A proline in a loop, alongside strands bearing isoleucines and a glutamate, marks the binding site on our target, the ATP synthase epsilon chain from Mollicutes.

The target sequence is: MSIKLKIVTPNGIFIDSKEVEIINVKTIDGDMGILKNMAPFTTALKISQLNFRTNTKTTYLHINGGIMEVTQQECKIITEGLNLVDQHGNILSTPDKFE

We start from this helical minibinder of 94 residues: DDDDDDADEAEISAESGLSFKTRVKRALARYDLKTLKGLKRAIRRVIRAILADIEAGDISAKDRADVQSVKNIIFDNENPAEVVAALSEFVAAN

The predicted pose of the binder on its target:
């Protein structure tokens, strides 16, 4: 059970179409986990840490705010900037693309 | 060129009374679009304009379609040059 994640920054596409199990975000309407087959909605993301999980790995990002559009099959995020961080929020790198 | 984005934030706040399309047009005119840095800064400013409207709860019915079109342009293009080219066409067509 996975949803496709897309993340875009001013540098270009950071993640194009990555299947993930859940995306945990902090939104202006509260914290939520994004799963496949949710009712479609759009919201703003806080300046905050988000994470997403694939099988056995969780990846953490700090984002400088964002726009999130969710459909039943896809979670799309635009952010003005991001850093790859560890689970404690320590900056690991500032990549242009997720690899 | 490491221009300070804090000055851009003050200008974004001052533009809140302008239409969304006007703010996009001003973002494209503000930076040197012949450089990668200028392209990225223009896109960042457009993103900030969208966020400011969403956070204020303040997208007018007139602007809603334009905001969606610009979000789609940002989502659907692969690199900064393609995004800015599509934004330029968007502002010129209307």
């Amino acid at each position: 059970m996975s949803i496709k994640l897309k993340i875009v920054t001013p540098n270009g596409i950071f993640i194009d179409s990555k299947e993930v199990e859940i995306i945990n975000v902090k939104t202006i309407d509260g914290d939520m986990g994004i799963l496949k087959n949710m009712a479609p909605f759009t919201t703003a993301l806080k300046i905050s840490q988000l994470n997403f999980r694939t099988n056995t790995k969780t990846t953490y990002l700090h984002i400088n705010g964002g726009i999130m559009e969710v459909t039943q099959q896809e979670c799309k995020i635009i952010t003005e900037g991001l850093n790859l961080v560890d689970q404690h929020g320590n900056i690991l790198s500032t990549p242009d693309k997720f690899e | 060129d490491d221009d300070d984005d804090d000055a851009d934030e003050a200008e974004i706040s001052a533009e809140s009374g302008l239409s969304f399309k006007t703010r996009v047009k001003r973002a494209l005119a503000r930076y040197d679009l012949k450089t990668l840095k200028g392209l990225k800064r223009a896109i960042r400013r457009v993103i900030r304009a969208i966020l400011a409207d969403i956070e204020a709860g303040d997208i007018s019915a007139k602007d809603r379609a334009d905001v969606q079109s610009v979000k789609n342009i940002i989502f659907d293009n692969e690199n900064p040059a393609e995004v800015v080219a599509a934004l330029s066409e968007f502002v010129a067509a209307n």

Every structure and every verdict on binding here comes from computation, with no experimental measurement behind it.

The binder's third helix runs from target Pro10 and Asn11, past Ile78 and Glu80, to Gly66, Ile67 and Ala44. Its fourth helix lies against the target strands carrying Glu69 and Lys76 to Ile78. Each candidate mutates the parent sequence, meaning the best binder design so far.

We begin with I47V. Binder Ile47, in the third helix, rests against target Pro10, Ile78 and Glu80. The mutation likely makes this a much looser binder than the parent sequence. No reliable bound arrangement emerges, so there are no new contacts to inspect. Valine is just one carbon smaller, which suggests a demanding fit here.

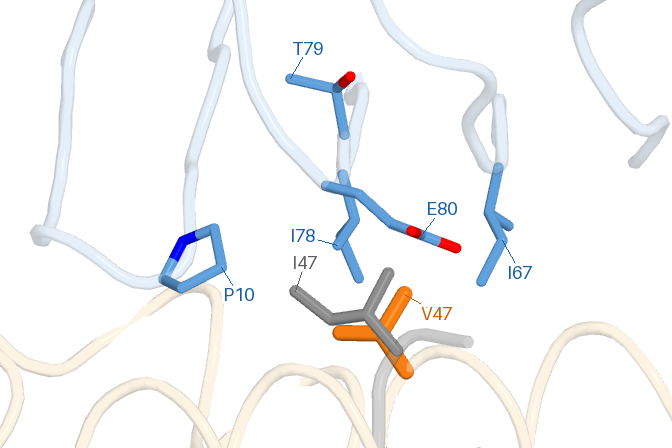
I47V is shown with the old side chain in gray, the new one in orange, and target Pro10, Ile67, Ile78 and Glu80 in blue. Throughout, dashed lines are the polar contacts of just the one model drawn; the text goes by what most predictions agree on, which may be fewer bonds.

The next candidate pairs L51V with K71M. Binder Leu51 touches target Gly66 and Ile67, while Lys71, in the fourth helix, lies on target Ile78 and forms a salt bridge with Glu69. There is reason to expect that the pair makes binding much stronger. Val51 keeps the same partners, and Met71 trades the salt bridge for packing against target Ile67 as well as Ile78. Binder Ile54 also gains contact with target Thr43, and binder Glu55 with target Ile28. Methionine plausibly suits the nonpolar isoleucines, but neither mutation can be credited alone. Both enter the parent sequence.

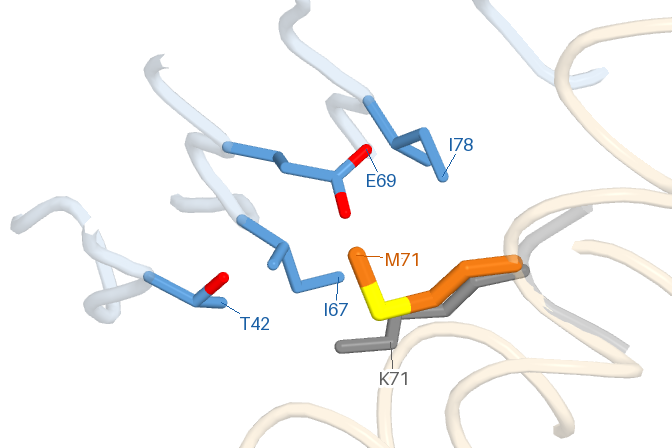
K71M is shown with target Thr42, Ile67, Glu69 and Ile78.

Now consider P80N, in the fifth helix, where binder Pro80 leans on target Asn11. With asparagine introduced, predicted affinity falls sharply. Asn80 hydrogen-bonds to the backbone of target Pro10, binder Arg44 shifts from target Glu80 to Pro10, and binder Lys40 loses Pro10. The rigid proline may help hold this edge of the interface in place.

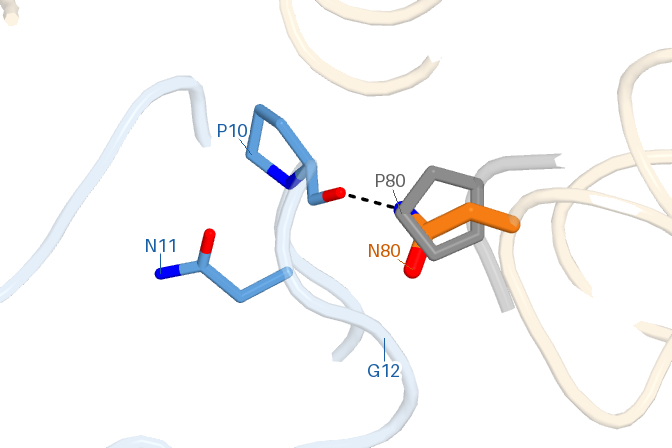
P80N is shown with target Pro10, Asn11 and Gly12.

R44M replaces a third-helix arginine that lies against target Glu80. This likely yields a far looser binder than the parent sequence. Met44 still touches Glu80, so packing does not explain the drop, though losing a positive charge near the glutamate might.

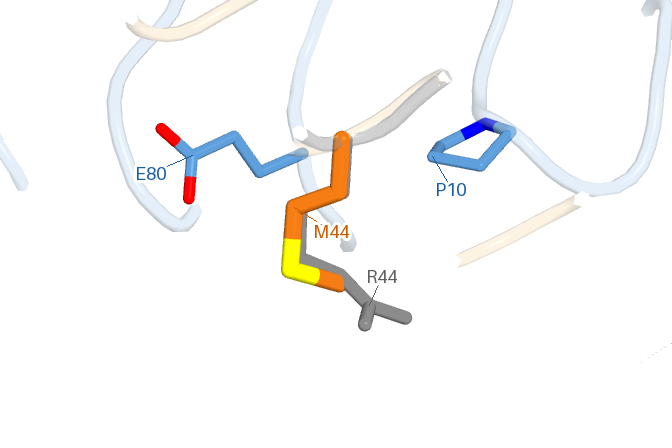
R44M is shown with target Pro10 and Glu80.

K40P and F75R come together. Binder Lys40 touches target Pro10 and hydrogen-bonds to Asn11. Binder Phe75 covers target Lys76, Ile77 and Ile78 and makes a backbone hydrogen bond to Lys6. We can expect much weaker binding, and the complex cannot be modelled with confidence. Proline may distort the helix, and arginine brings charge to a largely nonpolar contact, so either could be responsible.

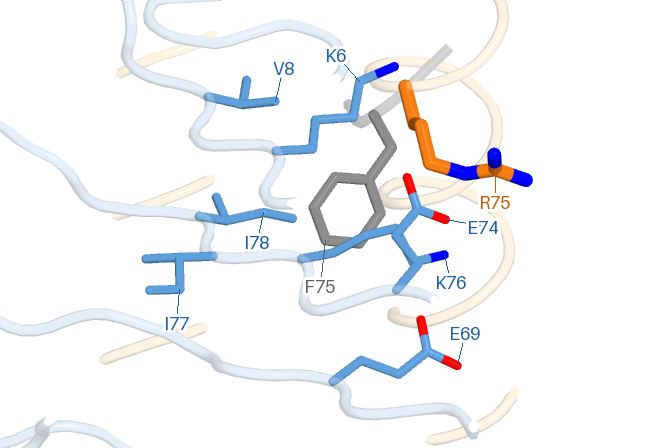
F75R is shown with target Lys6, Val8, Lys76, Ile77 and Ile78.

Another candidate combines I47Y and I54M. Binder Ile47 meets target Pro10, Ile78 and Glu80, and binder Ile54 meets target Thr43, Ala44 and Ile67. With both mutations in place, computed affinity drops steeply. Tyr47 leaves target Pro10, reaches Ile67 and hydrogen-bonds to the Gly66 backbone, while Met54 adds target Thr42. The ring may be too bulky for the original fit, although its effect is not isolated.

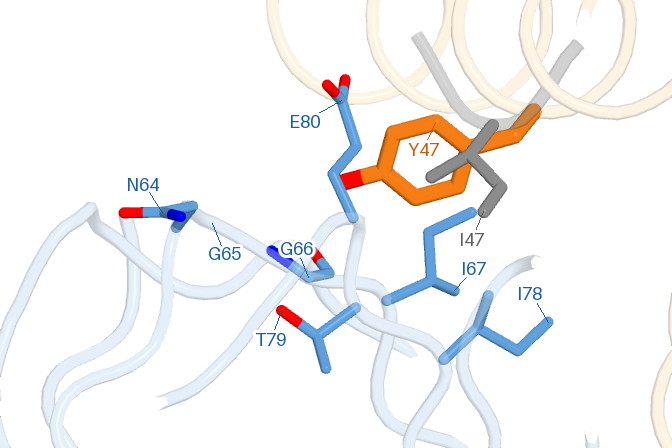
I47Y is shown with target Gly66, Ile67, Ile78 and Glu80.

V51I enlarges the binder valine that sits on target Gly66 and Ile67. The result is likely neither tighter nor looser than the parent sequence, which keeps Val51. Isoleucine touches the same residues, so the extra carbon appears to be tolerated without adding much.

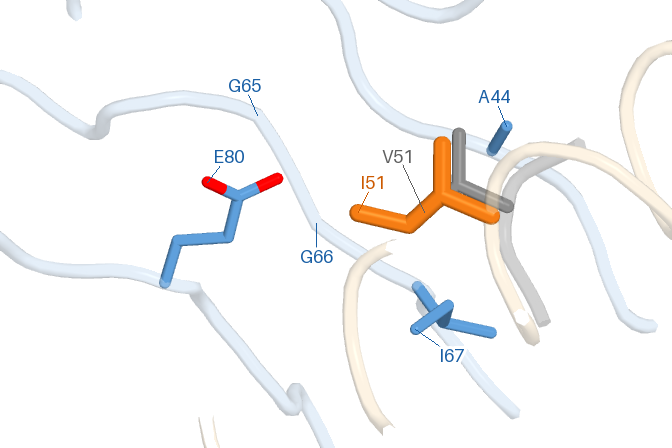
V51I is shown with target Ala44, Gly66 and Ile67.

R48Y changes the third-helix arginine that forms a salt bridge with target Glu80. There is reason to expect weaker binding. Tyr48 still lies against Glu80 and hydrogen-bonds to it, but a neutral hydroxyl is probably a poor substitute for an opposite charge.

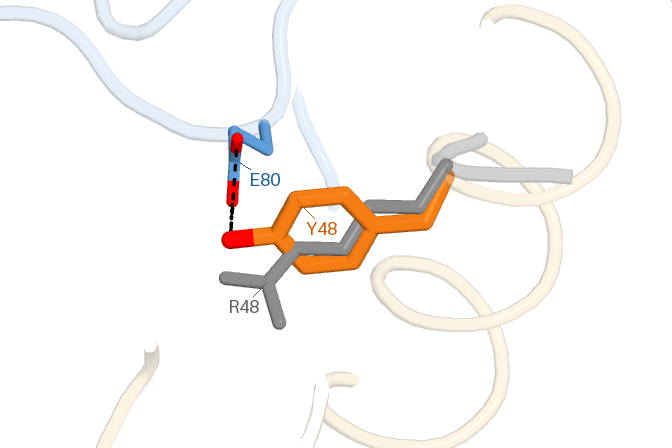
R48Y is shown with target Glu80.

E78L alters a binder loop, where Glu78 only grazes target Gly12 and Ile13. With leucine introduced, predicted affinity falls. Leu78 makes the same glancing contacts, which leaves the cause unclear. A nonpolar side chain may simply find too little surface to bury against.

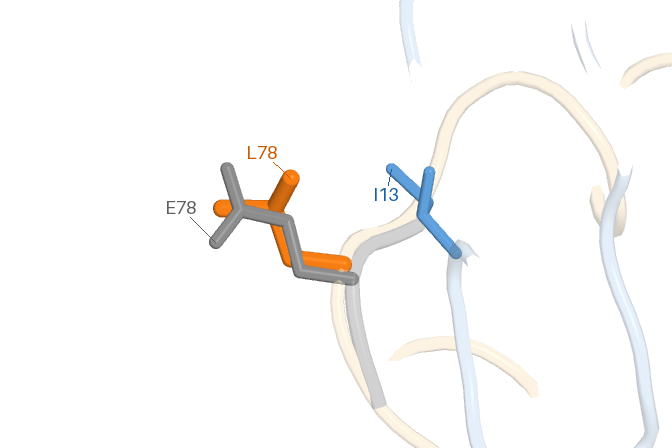
E78L is shown with target Ile13.

The following candidate joins I43A to R48Y. Binder Ile43 rests on target Pro10, and binder Arg48 pairs with target Glu80. Together the mutations likely make a much looser binder than the parent sequence. Ala43 and Tyr48 keep those partners, but the salt bridge is gone. Binder Phe75 gains target Val8, while binder Lys40 and Glu55 lose target Pro10 and Ile28, respectively. Since R48Y alone costs less, shrinking residue 43 probably adds to the damage.

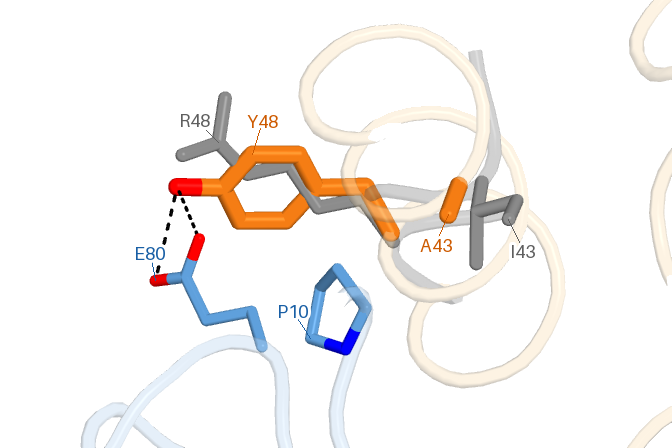
I43A and R48Y are shown with target Pro10 and Glu80.

I12V trims an isoleucine in the binder's first helix that has no lasting contact with the target. We can expect this mutation to strengthen binding. Val12 also stays off the target, so contacts offer no explanation, though the binder's own helices might settle differently. I12V joins the parent sequence.

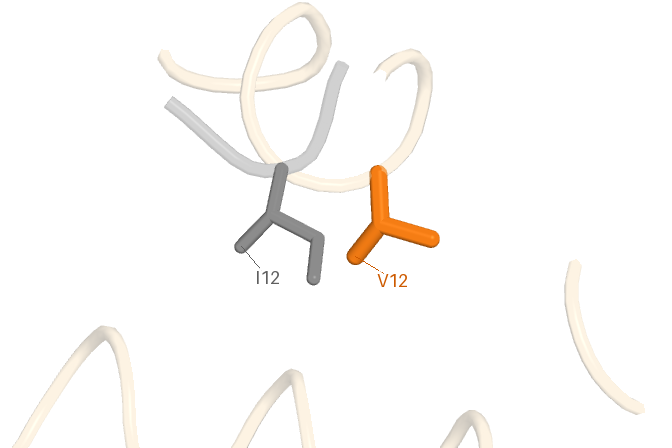
I12V is shown with no target residue near enough to draw.

I43M and R44W change neighbors on the binder: Ile43 touches target Pro10, and Arg44 touches target Glu80. With both introduced, modelled affinity falls a long way. Met43 stays on Pro10 and Trp44 hydrogen-bonds to Glu80, but binder Arg48 loses its salt bridge and binder Lys40 slips off Pro10. Tryptophan may crowd the charge pair, though methionine could share the blame.

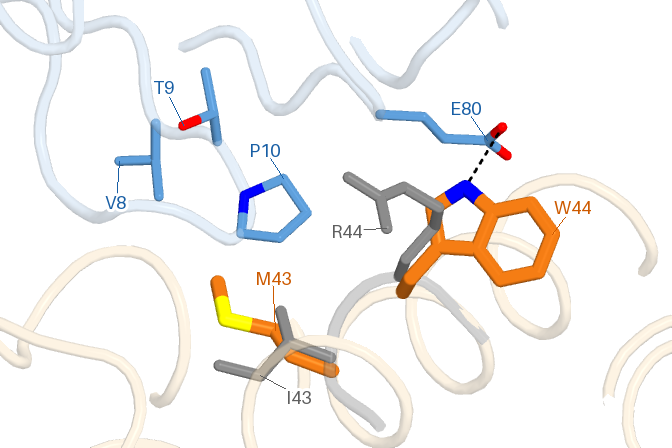
I43M and R44W are shown with target Val8, Thr9, Pro10 and Glu80.

Next come D2E and I47T. Binder Asp2, in the first helix, has no consistent target partner, whereas Ile47 sits among target Pro10, Ile78 and Glu80. This candidate likely binds far more loosely than the parent sequence. Binder Glu2 finds no steady partner either, and Thr47 keeps Ile78 and Glu80 but loses Pro10. Given the valine result, the small, polar threonine is the likelier cause.

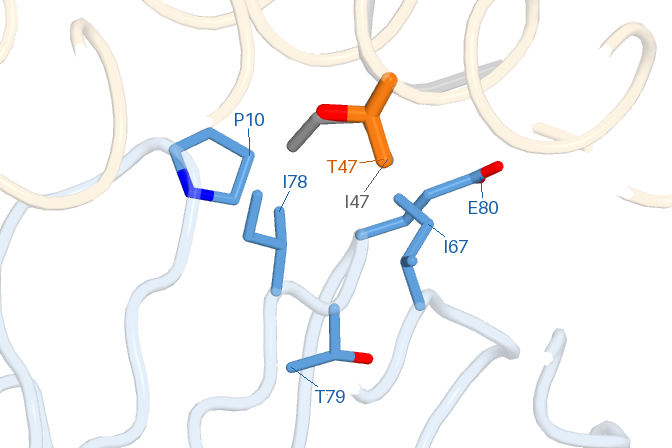
I47T is shown with target Pro10, Ile67, Ile78 and Glu80.

E55K reverses the charge of a third-helix glutamate that touches target Ile28 and Ala44. There is reason to expect stronger binding. Lys55 keeps both partners and forms no salt bridge with the target, while binder Ile74 loses a contact with target Val8. These contacts do not account for the gain, which may reflect longer-range electrostatics. E55K is carried forward.

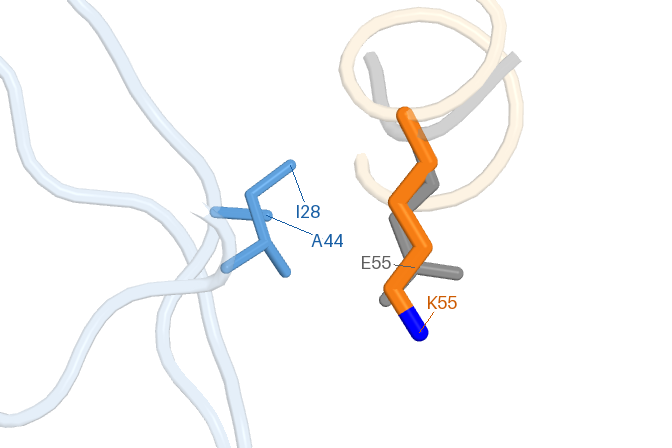
E55K is shown with target Ile28 and Ala44.

R48H is now paired with P80N. Binder Arg48 forms the salt bridge to target Glu80, and binder Pro80 touches target Asn11. With these mutations, predicted affinity drops sharply. His48 offers Glu80 only a hydrogen bond and packing, and Asn80 again bonds to the target Pro10 backbone. Binder Lys40 and Arg44 lose Pro10 and Glu80, respectively, as with P80N alone, so that mutation may be enough to explain the result.

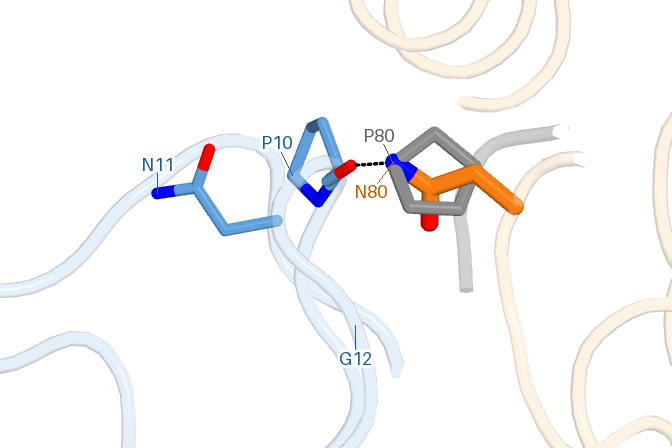
P80N is shown with target Pro10, Asn11 and Gly12.

I54V shortens the binder isoleucine that now rests on target Thr43 and Ala44. It likely leaves binding neither tighter nor looser, and the parent sequence keeps Ile54. Val54 holds both contacts and also touches target Ile67, suggesting that either branched side chain fits.

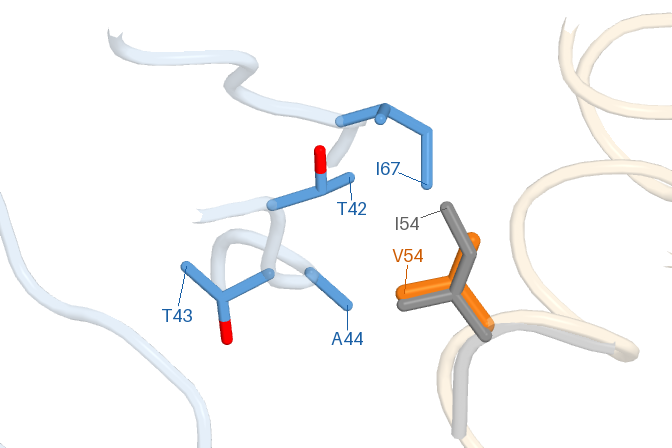
I54V is shown with target Thr42, Thr43, Ala44 and Ile67.

V51R puts a long, charged side chain where binder Val51 meets target Gly66 and Ile67. With arginine introduced, computed affinity holds steady, and Val51 stays. Arg51 preserves the packing and adds a hydrogen bond to the backbone of target Leu45. The cost of ordering and desolvating arginine may cancel that bond's benefit.

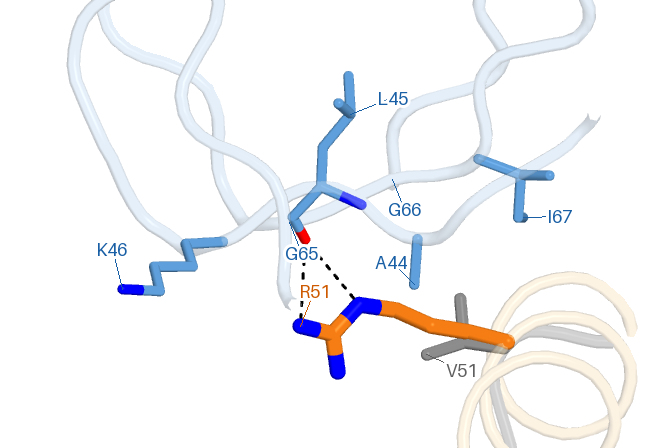
V51R is shown with target Ala44, Leu45, Gly66 and Ile67.

The best design carries I12V, L51V, E55K and K71M. Its interface is modelled with confidence, and it is predicted to bind much more strongly than the starting design.

Its sequence is: DDDDDDADEAEVSAESGLSFKTRVKRALARYDLKTLKGLKRAIRRVIRAIVADIKAGDISAKDRADVQSVMNIIFDNENPAEVVAALSEFVAAN

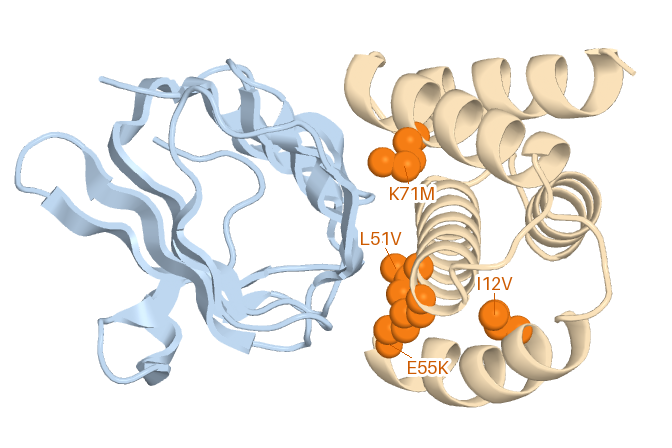
The final complex is shown with the target in pale blue, the binder in pale orange and the mutated side chains as orange spheres.

For this target, the predictions favor a closely fitted nonpolar center with positive charge beside it. Binder position 47 does best as isoleucine against target Pro10 and Ile78, supported by Ile43, while binder positions 44 and 48 favor arginine next to target Glu80. Keep binder Pro80 against target Asn11. Paired mutations give less direct support for binder Lys40 near that same loop, and for nonpolar Met71 and Phe75 over the target's isoleucines.

Binder position 51 accepts valine, isoleucine or arginine, and position 54 accepts isoleucine or valine. Binder Val12 and Lys55 are favored for reasons the contacts leave open. The predictions argue against resizing residue 47, placing leucine at binder position 78, or trading the charges near target Glu80 and the packing around target Pro10 for new hydrogen bonds.